# Nanobody substitutions against a putative pterin-4-alpha-carbinolamine dehydratase

The target was a putative pterin-4-alpha-carbinolamine dehydratase from Burkholderiales.

Target sequence: MEGERAYTDSEIEVQLSELAGWSFRHGAIERTYAFRDYHDTIAFVNALAWMVHSEDHHPDLQVGYNRCAVRWNTHSVGGVSENDFVCAAKSDAVFARALG

Starting nanobody sequence: QVQLQESGGGLVQAGGSLRLSCTTSGLTFKYYAISWFRQAPGEEREFVGAITSVYSVTDYADSVKGRFTISRDNAKNTFYLQMNSLKTEDTAVYYCAAIVFSSDSGGPPESYWGQGTQVTVSS

Folding the sequences together gives this model.
């Protein structure tokens, strides 16, 4: 469920203090994930795509050989919403599942 | 320092329910996930589900969605895996792990594992 409003910069800073590895840049929160090789990178992208399909909310991705930058914001409110922080945590959970 | 201990495993008939516990100690990080994995004999370890420390975000493998639920009791430093509608293919050793997310890079997170608890589902 998408958030209802854009957070202020101050509210974003408070939330990011709880989400190690995420930063706020140009209207979105962002984290870059690193991988061993391209196979693992694409596996993460596919797992993330499956998760976001059910959420009716999707990030912007920049995919490299062994890294993937994930950016979350909510266009309908013109900024970062509560749902973006929830989705950021979901992105981290998807990343963690590959450790098994 | 960081320790995780699974409990609650056992023998259960197909269609039954079982609740596993993962009791943590020394887990002082702010941001982490508690993840459950399982491994059947001769199989690779398989992700089951996870819950994050912030926002309590859950994620589940497709094979267990709708049947398994992760919850937590912060007062007891314990996380639970409620397993309903169990099938024989759920037979495995179940592990809980704490996955601590890095603050600066996308490098691999640190992980801490329990010793596992056996779940056996009979027909």
């Amino acid at each position: 469920m998408e958030g209802e409003r854009a957070y202020t910069d101050s509210e974003i800073e408070v939330q990011l203090s709880e989400l190690a590895g995420w930063s706020f840049r140009h209207g979105a929160i962002e984290r870059t994930y690193a991988f061993r090789d391209y196979h693992d990178t694409i596996a993460f992208v596919n797992a993330l795509a499956w998760m976001v399909h059910s959420e009716d909310h999707h990030p912007d991705l920049q995919v490299g050989y062994n890294r993937c930058a994930v950016r979350w914001n909510t266009h309908s409110v013109g900024g970062v919403s509560e749902n973006d922080f929830v989705c950021a945590a979901k992105s981290d959970a998807v990343f963690a599942r590959a450790l098994g | 320092q960081v320790q995780l201990q699974e409990s609650g495993g056992g023998l259960v008939q197909a269609g039954g329910s079982l609740r596993l516990s993962c009791t943590t100690s020394g887990l002082t990080f702010k941001y982490y996930a508690i993840s459950w994995f399982r491994q059947a004999p001769g199989e690779e370890r398989e992700f089951v589900g996870a819950i994050t420390s912030v926002y309590s975000v859950t994620d589940y493998a497709d094979s267990v969605k709708g049947r398994f639920t992760i919850s937590r009791d912060n007062a007891k430093n314990t996380f639970y895996l409620q397993m309903n509608s169990l099938k024989t293919e759920d037979t495995a050793v179940y592990y809980c792990a704490a996955i601590v997310f890095s603050s600066d890079s996308g490098g691999p997170p640190e992980s801490y594992w329990g010793q596992g608890t056996q779940v056996t589902v009979s027909s």

Every structure and every effect on binding described here was computed rather than measured.

## 1. Ser111Tyr

Let's talk about Ser111Tyr. It was predicted to hurt binding badly, so the starting design remained the incumbent, the best design so far. Ser111, in the binder's third complementarity-determining loop (CDR3), had made no steady target contact, and the variant could not be placed reliably on the target. Lost contacts did not explain the result, although there may have been too little room for an aromatic ring.

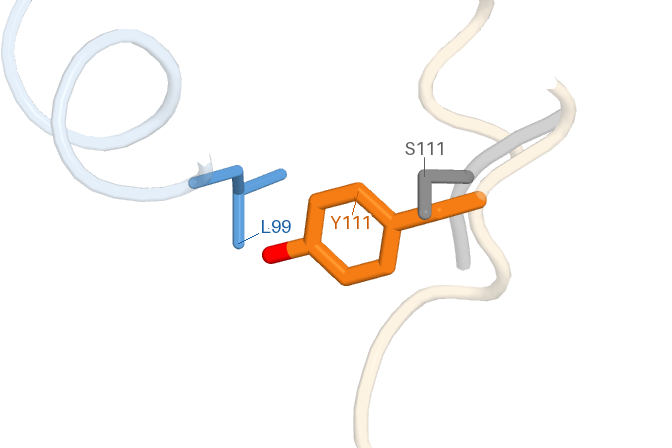
Ser111Tyr near target Leu99, overlaid on the earlier design's pose, with the old side chain gray, the new one orange and the target blue. Throughout, dashed lines are the polar contacts of just the one model drawn; some don't hold up in repeat predictions, and the text doesn't count them.

## 2. Tyr31Gln + Val57Leu + Ser102Asp

Edited by Tyr31Gln + Val57Leu + Ser102Asp, the nanobody was expected to bind much less strongly than the incumbent. In CDR1, Tyr31 had rested against target Leu19, Ala20 and Asp92, hydrogen bonding to the last. In CDR2, Val57 had met target Ala89 and Lys90, while Ser102 in CDR3 had formed a backbone hydrogen bond to target Arg31. With all three loops altered and no dependable model of the complex, no single substitution could be blamed.

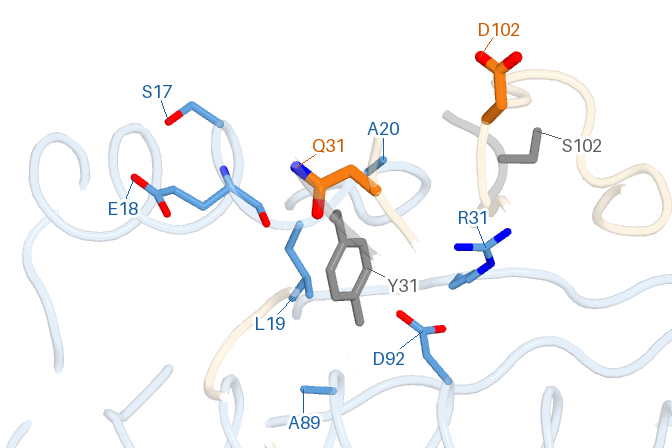
Tyr31Gln + Ser102Asp, with target Leu19, Ala20, Arg31 and Asp92.

## 3. Val54Ile

The modelled interaction of the Val54Ile variant kept roughly the strength of the incumbent's, and the substitution was not carried forward. Val54 in CDR2 had touched target Glu18 and Leu19, whereas isoleucine touched only Leu19. Both side chains are branched and hydrophobic, which suits a neighbouring leucine, but the extra carbon found no new partner.

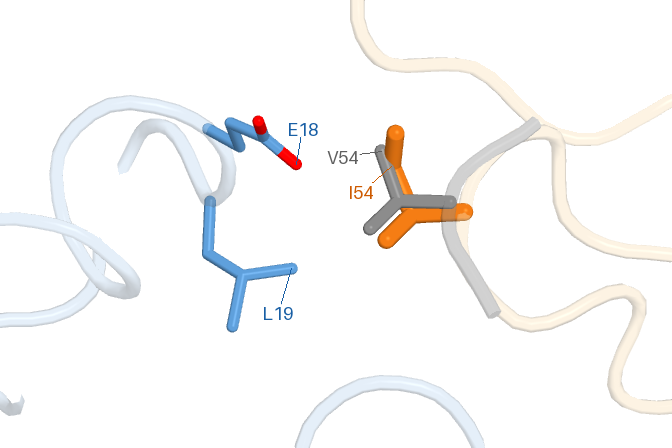
Val54Ile beside target Glu18 and Leu19.

## 4. Tyr31Arg + Gly106Thr

Once Tyr31Arg + Gly106Thr was in the sequence, predicted affinity was far lower than the incumbent's. Arginine replaced the ring lying against target Leu19, Ala20 and Asp92. Gly106 in CDR3 had formed backbone-to-backbone hydrogen bonds with target Thr32 and Ala34, on a strand. Glycine permits backbone angles that threonine resists, so that pairing may have suffered, but the variant's placement was too uncertain to tell.

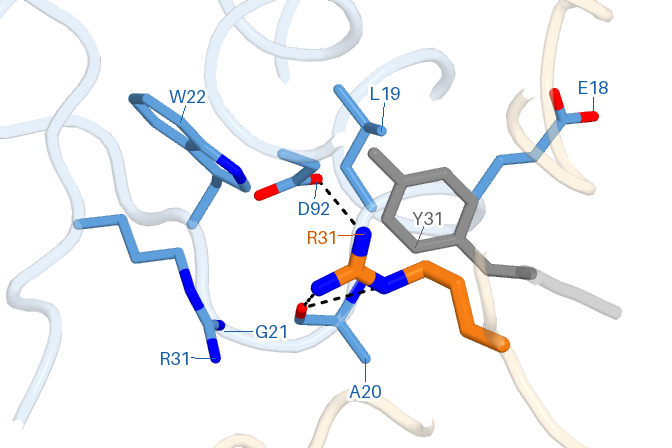
Tyr31Arg among target Glu18, Leu19, Ala20 and Asp92.

## 5. Tyr55Asp

The Tyr55Asp variant's computed binding fell far short of the incumbent's. Tyr55 in CDR2 had hydrogen bonded to target Gln15 and nestled against target Leu19, Phe85 and Val86. No trustworthy complex emerged with aspartate. Because this substitution came alone, it showed that the position mattered, probably because a short, charged side chain could not cover that hydrophobic patch and would be costly to bury there.

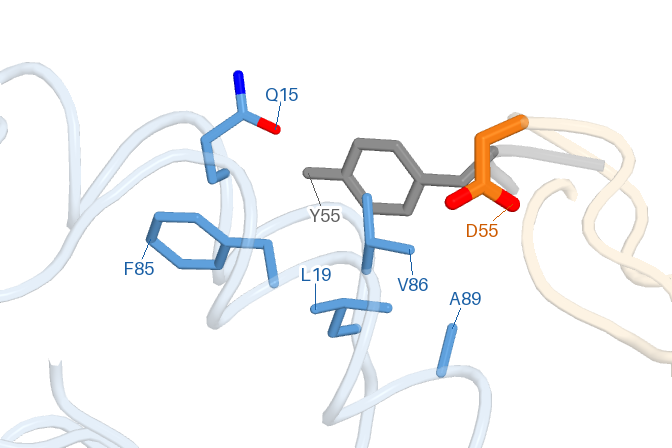
Tyr55Asp overlaid on the earlier pose, with target Gln15, Leu19, Phe85 and Val86.

## 6. Thr52Asn + Ser102Met

With Thr52Asn + Ser102Met in place, predicted binding was much weaker than for the incumbent. Thr52 in CDR2 had only grazed target Ala89 and Ala93. Binder Ser102 had made a backbone hydrogen bond to target Arg31, which a side-chain change need not break. These modest contacts offered little explanation, and the variant's binding position was unresolved.

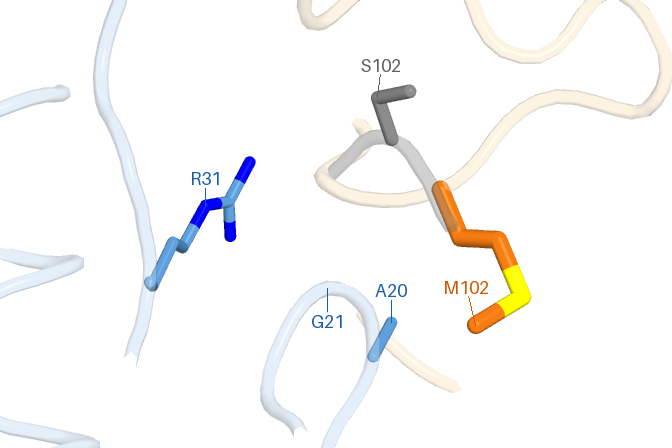
Ser102Met near target Ala20, Gly21 and Arg31.

## 7. Tyr31Gly + Val57Thr + Ser103Gly

Consider Tyr31Gly + Val57Thr + Ser103Gly. It hurt predicted binding severely, and the incumbent stayed. Gly31 lacked the ring and hydroxyl that had engaged target Asp92, and Thr57 put a polar group where valine had met target Ala89 and Lys90. Ser103 in CDR3 had merely brushed target Ala20 and Gly21. Two new glycines may also have loosened the loops, though there was no reliable structure to check.

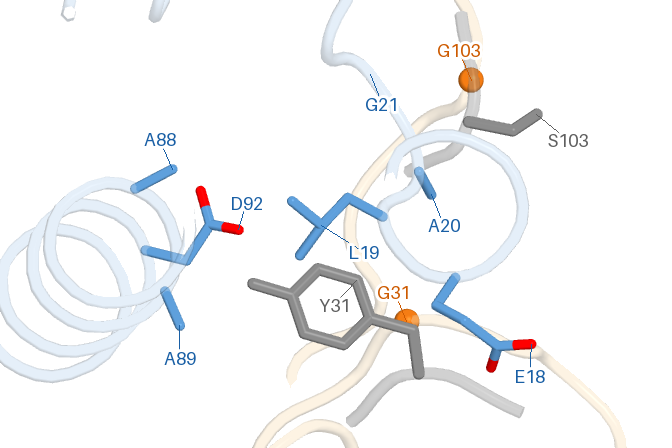
Tyr31Gly + Ser103Gly, with target Leu19, Ala20, Gly21 and Asp92.

## 8. Tyr31Phe + Ile99Pro + Ser111Asp

Given Tyr31Phe + Ile99Pro + Ser111Asp, the nanobody was predicted to bind far less strongly than the incumbent. Phenylalanine kept the ring at position 31 but lacked the hydroxyl for bonding to target Asp92. Ile99 in CDR3 had leaned on target Ala96 and Leu99, and proline may have distorted the base of that loop. Asp111 added charge at a position without steady contacts. The modelled complex was uncertain, and the three effects could not be separated.

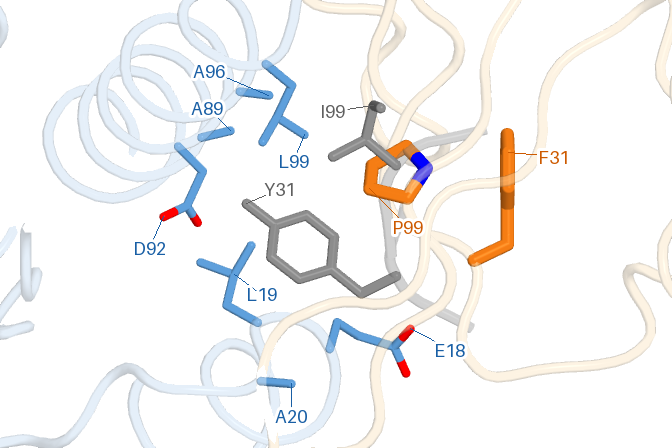
Tyr31Phe + Ile99Pro overlaid on the earlier pose, with target Leu19, Asp92, Ala96 and Leu99.

## 9. Asp59Tyr

The interaction made by the Asp59Tyr variant gained a great deal of predicted strength, and this design became the incumbent. Asp59 in CDR2 had formed a salt bridge with target Arg97. Tyrosine hydrogen bonded to that same arginine and also lay against it, along with target Met51, Ala93 and Val94, all in helices. Elsewhere, binder Ser102 lost its backbone bond to target Arg31.

The likely explanation was that the ring covered a largely hydrophobic surface while preserving a polar link. Salt bridges near solvent often contribute little, because water competes for both charges.

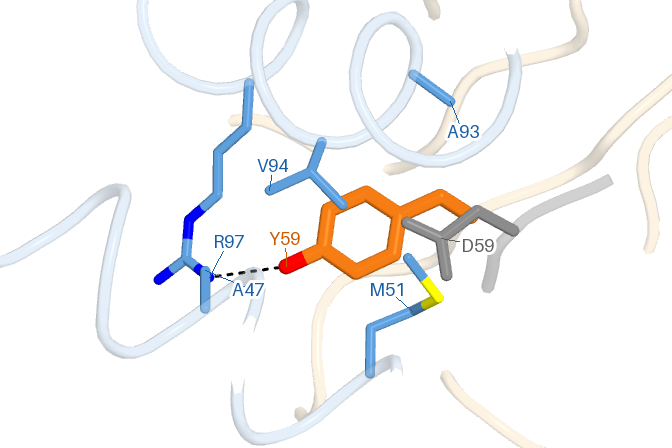
Asp59Tyr among target Met51, Ala93, Val94 and Arg97.

## 10. Tyr55Gly + Ser103Pro

Once Tyr55Gly + Ser103Pro was added, computed affinity dropped far below that of the new incumbent. Glycine removed the whole side chain that had reached target Gln15, Leu19, Phe85 and Val86, while proline constrained CDR3 near target Ala20 and Gly21. No convincing bound arrangement was found. The result echoed Tyr55Asp, although the proline may have contributed.

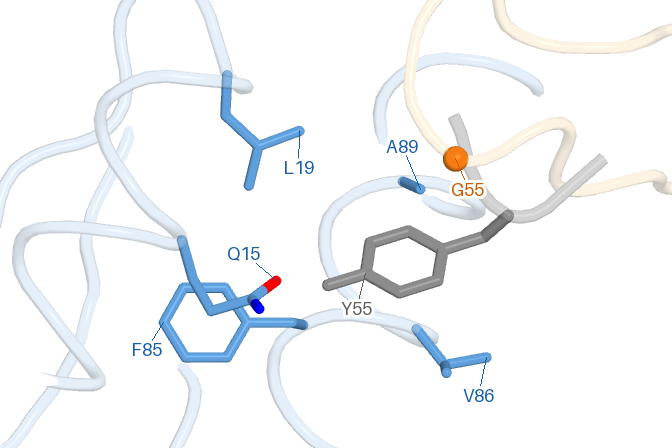
Tyr55Gly, with target Gln15, Leu19, Phe85 and Val86.

## 11. Phe101Tyr + Ser102Gly + Pro109Ala

In predicted binding, the Phe101Tyr + Ser102Gly + Pro109Ala variant greatly underperformed the incumbent. All three substitutions lay in CDR3, where Phe101 had contacted target Asp92, Ser102 had skimmed target Ala20, Gly21 and Arg31, and Pro109 had sat against target Phe95 and Leu99. Gaining a glycine and losing a proline could have made the loop too flexible, but the variant's contacts could not be established.

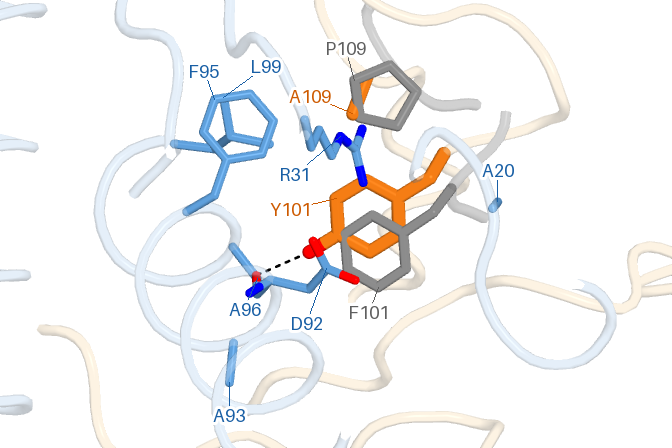
Phe101Tyr + Pro109Ala, with target Asp92, Phe95, Ala96 and Leu99.

## 12. Tyr59Ile + Ser103Pro

With Tyr59Ile + Ser103Pro in place, modelled binding was much weaker than for the incumbent. Ile59 still met target Ala93, Val94 and Arg97, but lost both the contact with target Met51 and the hydrogen bond to Arg97. Pro103, like serine, only grazed target Ala20 and Gly21. The binder also shifted, and its framework residue Phe37 parted from target Leu99. This suggested that tyrosine's reach and hydroxyl mattered beyond simple hydrophobicity, though the proline again clouded the comparison.

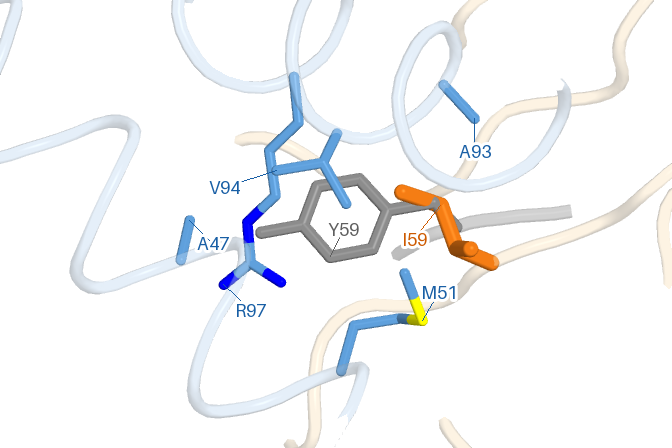
Tyr59Ile among target Met51, Ala93, Val94 and Arg97.

## 13. Ile99Thr + Ser105Arg

Let's turn to Ile99Thr + Ser105Arg. It did great harm to predicted binding and was not kept. Thr99 touched target Ala96 and Leu99, whereas the incumbent's isoleucine touched only Leu99. Ser105 in CDR3 had lightly met target Thr32 and Tyr33, but arginine found no steady partner. The contacts alone did not explain so large a loss, although placing threonine's hydroxyl against nonpolar residues may have been costly.

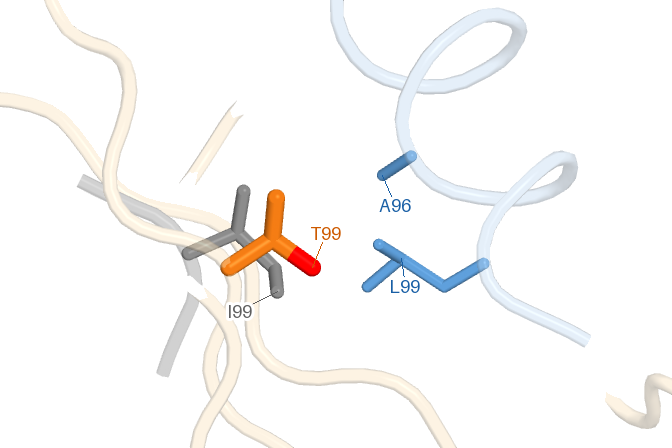
Ile99Thr beside target Ala96 and Leu99.

## 14. Tyr55Thr + Ser105Asp

Carrying Tyr55Thr + Ser105Asp, the nanobody was expected to bind far less strongly than the incumbent. Threonine was probably too short to span target Gln15, Leu19, Phe85 and Val86 as tyrosine had, and aspartate brought charge near target Thr32 and Tyr33. The variant had no well-defined position on the target. Either substitution could have been responsible, but the loss agreed with the earlier removals of the binder's Tyr55 ring.

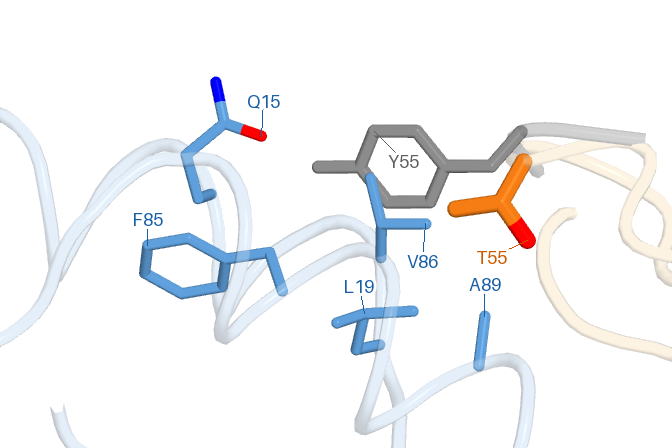
Tyr55Thr overlaid on the earlier pose, with target Gln15, Leu19, Phe85 and Val86.

## 15. Tyr31Thr

The interaction made by the Tyr31Thr variant lost much predicted strength against the incumbent. Threonine kept contact with target Ala20 and hydrogen bonded to the backbone of target Glu18, but gave up target Leu19 and Asp92, including the hydrogen bond to the latter. Binder Tyr55 also lost Leu19, while binder Phe101 gained target Phe95. The new contacts apparently could not make up for reduced coverage of Leu19 and the missing Asp92 bond.

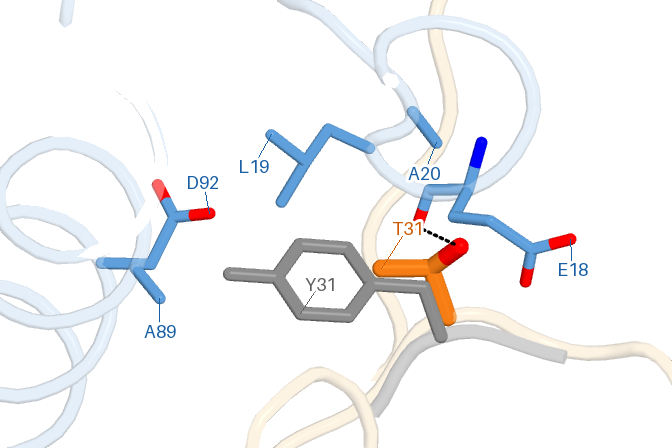
Tyr31Thr, with target Glu18, Leu19, Ala20 and Asp92.

## 16. Tyr31Thr + Val54Phe + Ile99Val

Once Tyr31Thr + Val54Phe + Ile99Val was in the sequence, predicted affinity was higher, and all three joined Tyr59 in the incumbent. Thr31 hydrogen bonded to the backbones of target Glu18 and Ala20 and rested against target Leu19 and Ala20. Phe54 kept valine's contacts with target Glu18 and Leu19 and extended to Gln15 and Phe85. Val99 met target Ala96 and Leu99.

Binder Tyr55 let go of target Leu19 and moved its hydrogen bond from target Gln15 to Glu82, which it also lay against. Binder Phe101 gained target Phe95, and binder Phe37 lost target Leu99.

Tyr31Thr had been strongly unfavorable alone, so its companions made the difference. Perhaps the ring at position 54 restored the coverage around target Leu19 that Tyr31 had supplied, but Val54Phe was never separated from Ile99Val.

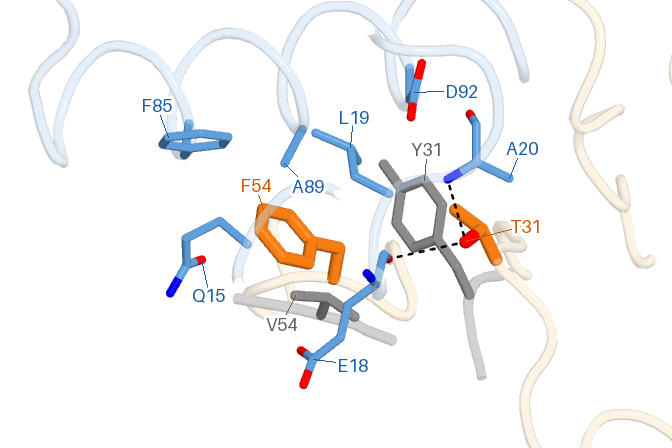
Tyr31Thr + Val54Phe, with target Gln15, Glu18, Leu19, Ala20 and Phe85.

## 17. Ala33Lys + Tyr55Phe + Val99Tyr

The Ala33Lys + Tyr55Phe + Val99Tyr variant's computed binding trailed the incumbent's by a wide margin. Ala33 in CDR1 had just reached target Ala96, and binder Val99 had contacted the same residue, so two much larger side chains may have crowded that helix. Phe55 also lacked the hydroxyl for bonding to target Glu82. The predicted complex was too unreliable to distinguish these possibilities.

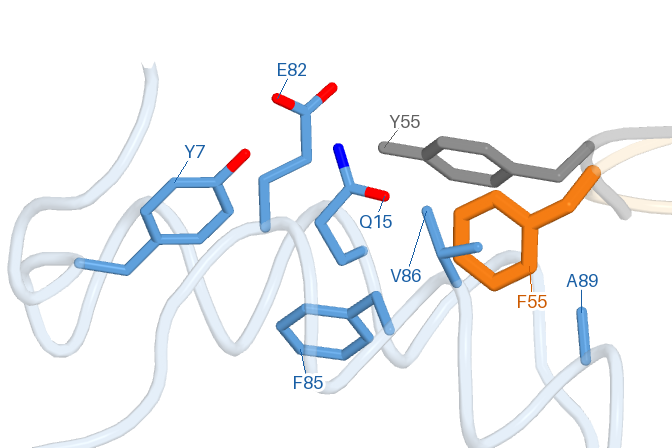
Tyr55Phe overlaid on the earlier pose, with target Gln15, Glu82, Phe85 and Val86.

## 18. Ala33Val + Pro109Ser

With Ala33Val + Pro109Ser in place, predicted binding was stronger than for the incumbent, and both substitutions were carried forward. Where alanine had scarcely reached target Ala96, Val33 fitted against target Asp92, Ala93 and Ala96. Ser109 kept only a faint version of proline's contact with target Phe95 and Leu99.

Binder Thr52 traded target Ala93 for Ala89, and binder Tyr55 settled against target Gln15, returning its hydrogen bond there from Glu82. Binder Ser102 lost a backbone bond with target Gly21. Valine filling a small gap against the helix was a plausible source of the gain, though neither substitution was tested alone.

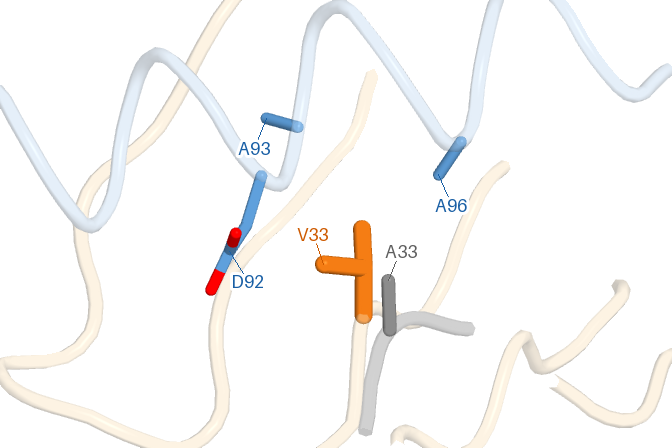
Ala33Val beside target Asp92, Ala93 and Ala96.

## 19. Thr52Asp + Tyr59Pro + Ser111Thr

Let's talk about Thr52Asp + Tyr59Pro + Ser111Thr. It hurt predicted binding badly, and the incumbent stood. None of the new residues held a steady contact. Asp52 lost target Ala89, Thr111 lost a glancing touch on target Leu99, and Pro59 lost target Met51, Ala93, Val94 and Arg97. The binder shifted, and its Phe54 came away from target Gln15, Leu19 and Phe85. Removing Tyr59 probably contributed, given what it had added alone.

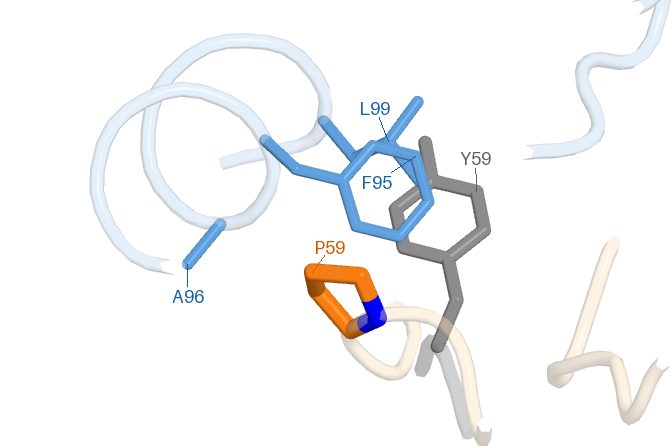
Tyr59Pro, with the old binder overlaid on the new pose, and target Phe95, Ala96 and Leu99.

## The resulting design

The best design overall was variant 18, carrying Tyr31Thr + Ala33Val + Val54Phe + Asp59Tyr + Ile99Val + Pro109Ser. It was predicted to bind far better than the starting nanobody, and its interface was modelled with confidence.

Final sequence: QVQLQESGGGLVQAGGSLRLSCTTSGLTFKTYVISWFRQAPGEEREFVGAITSFYSVTYYADSVKGRFTISRDNAKNTFYLQMNSLKTEDTAVYYCAAVVFSSDSGGPSESYWGQGTQVTVSS

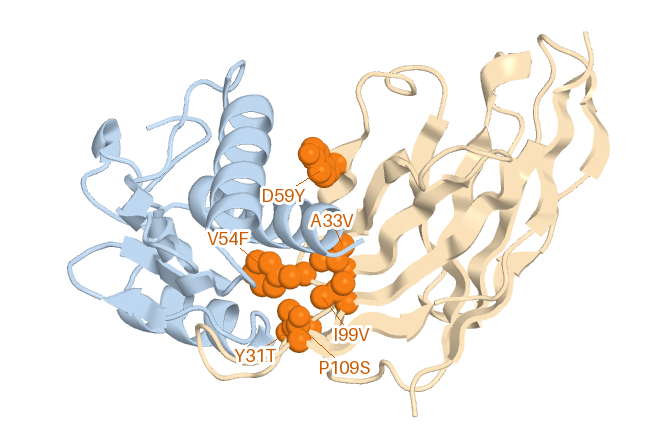
The whole final complex, with the target pale blue, the binder pale orange and side chains that differ from the start as orange spheres.

## What this target wanted from a binder

The predictions favored aromatic side chains in CDR2. The clearest case was tyrosine at binder position 59, covering target Met51, Ala93 and Val94 while hydrogen bonding to Arg97. Binder Tyr55 likewise combined contact with target Val86 and a bond to target Gln15. Around target Leu19, the predictions favored a ring from either binder Tyr31 or Phe54, with Thr31 succeeding only alongside Phe54 and Val99.

Along the target helix from Val86 to Leu99, the favored design used compact valines at binder positions 33, 57 and 99, together with Phe101. Its Ser105 and Gly106 bonded to the backbone of target Thr32. Framework Phe47 met target Arg97, and framework Phe37 and Trp113 met target Gly100, though these three binder residues were never varied.

The predictions disfavored aspartate at binder position 55 and tyrosine at 111, each tested alone. They also went against every variant that shortened Tyr55, replaced Tyr59, or introduced a glycine, proline or charged residue, although most of that evidence came from combined substitutions.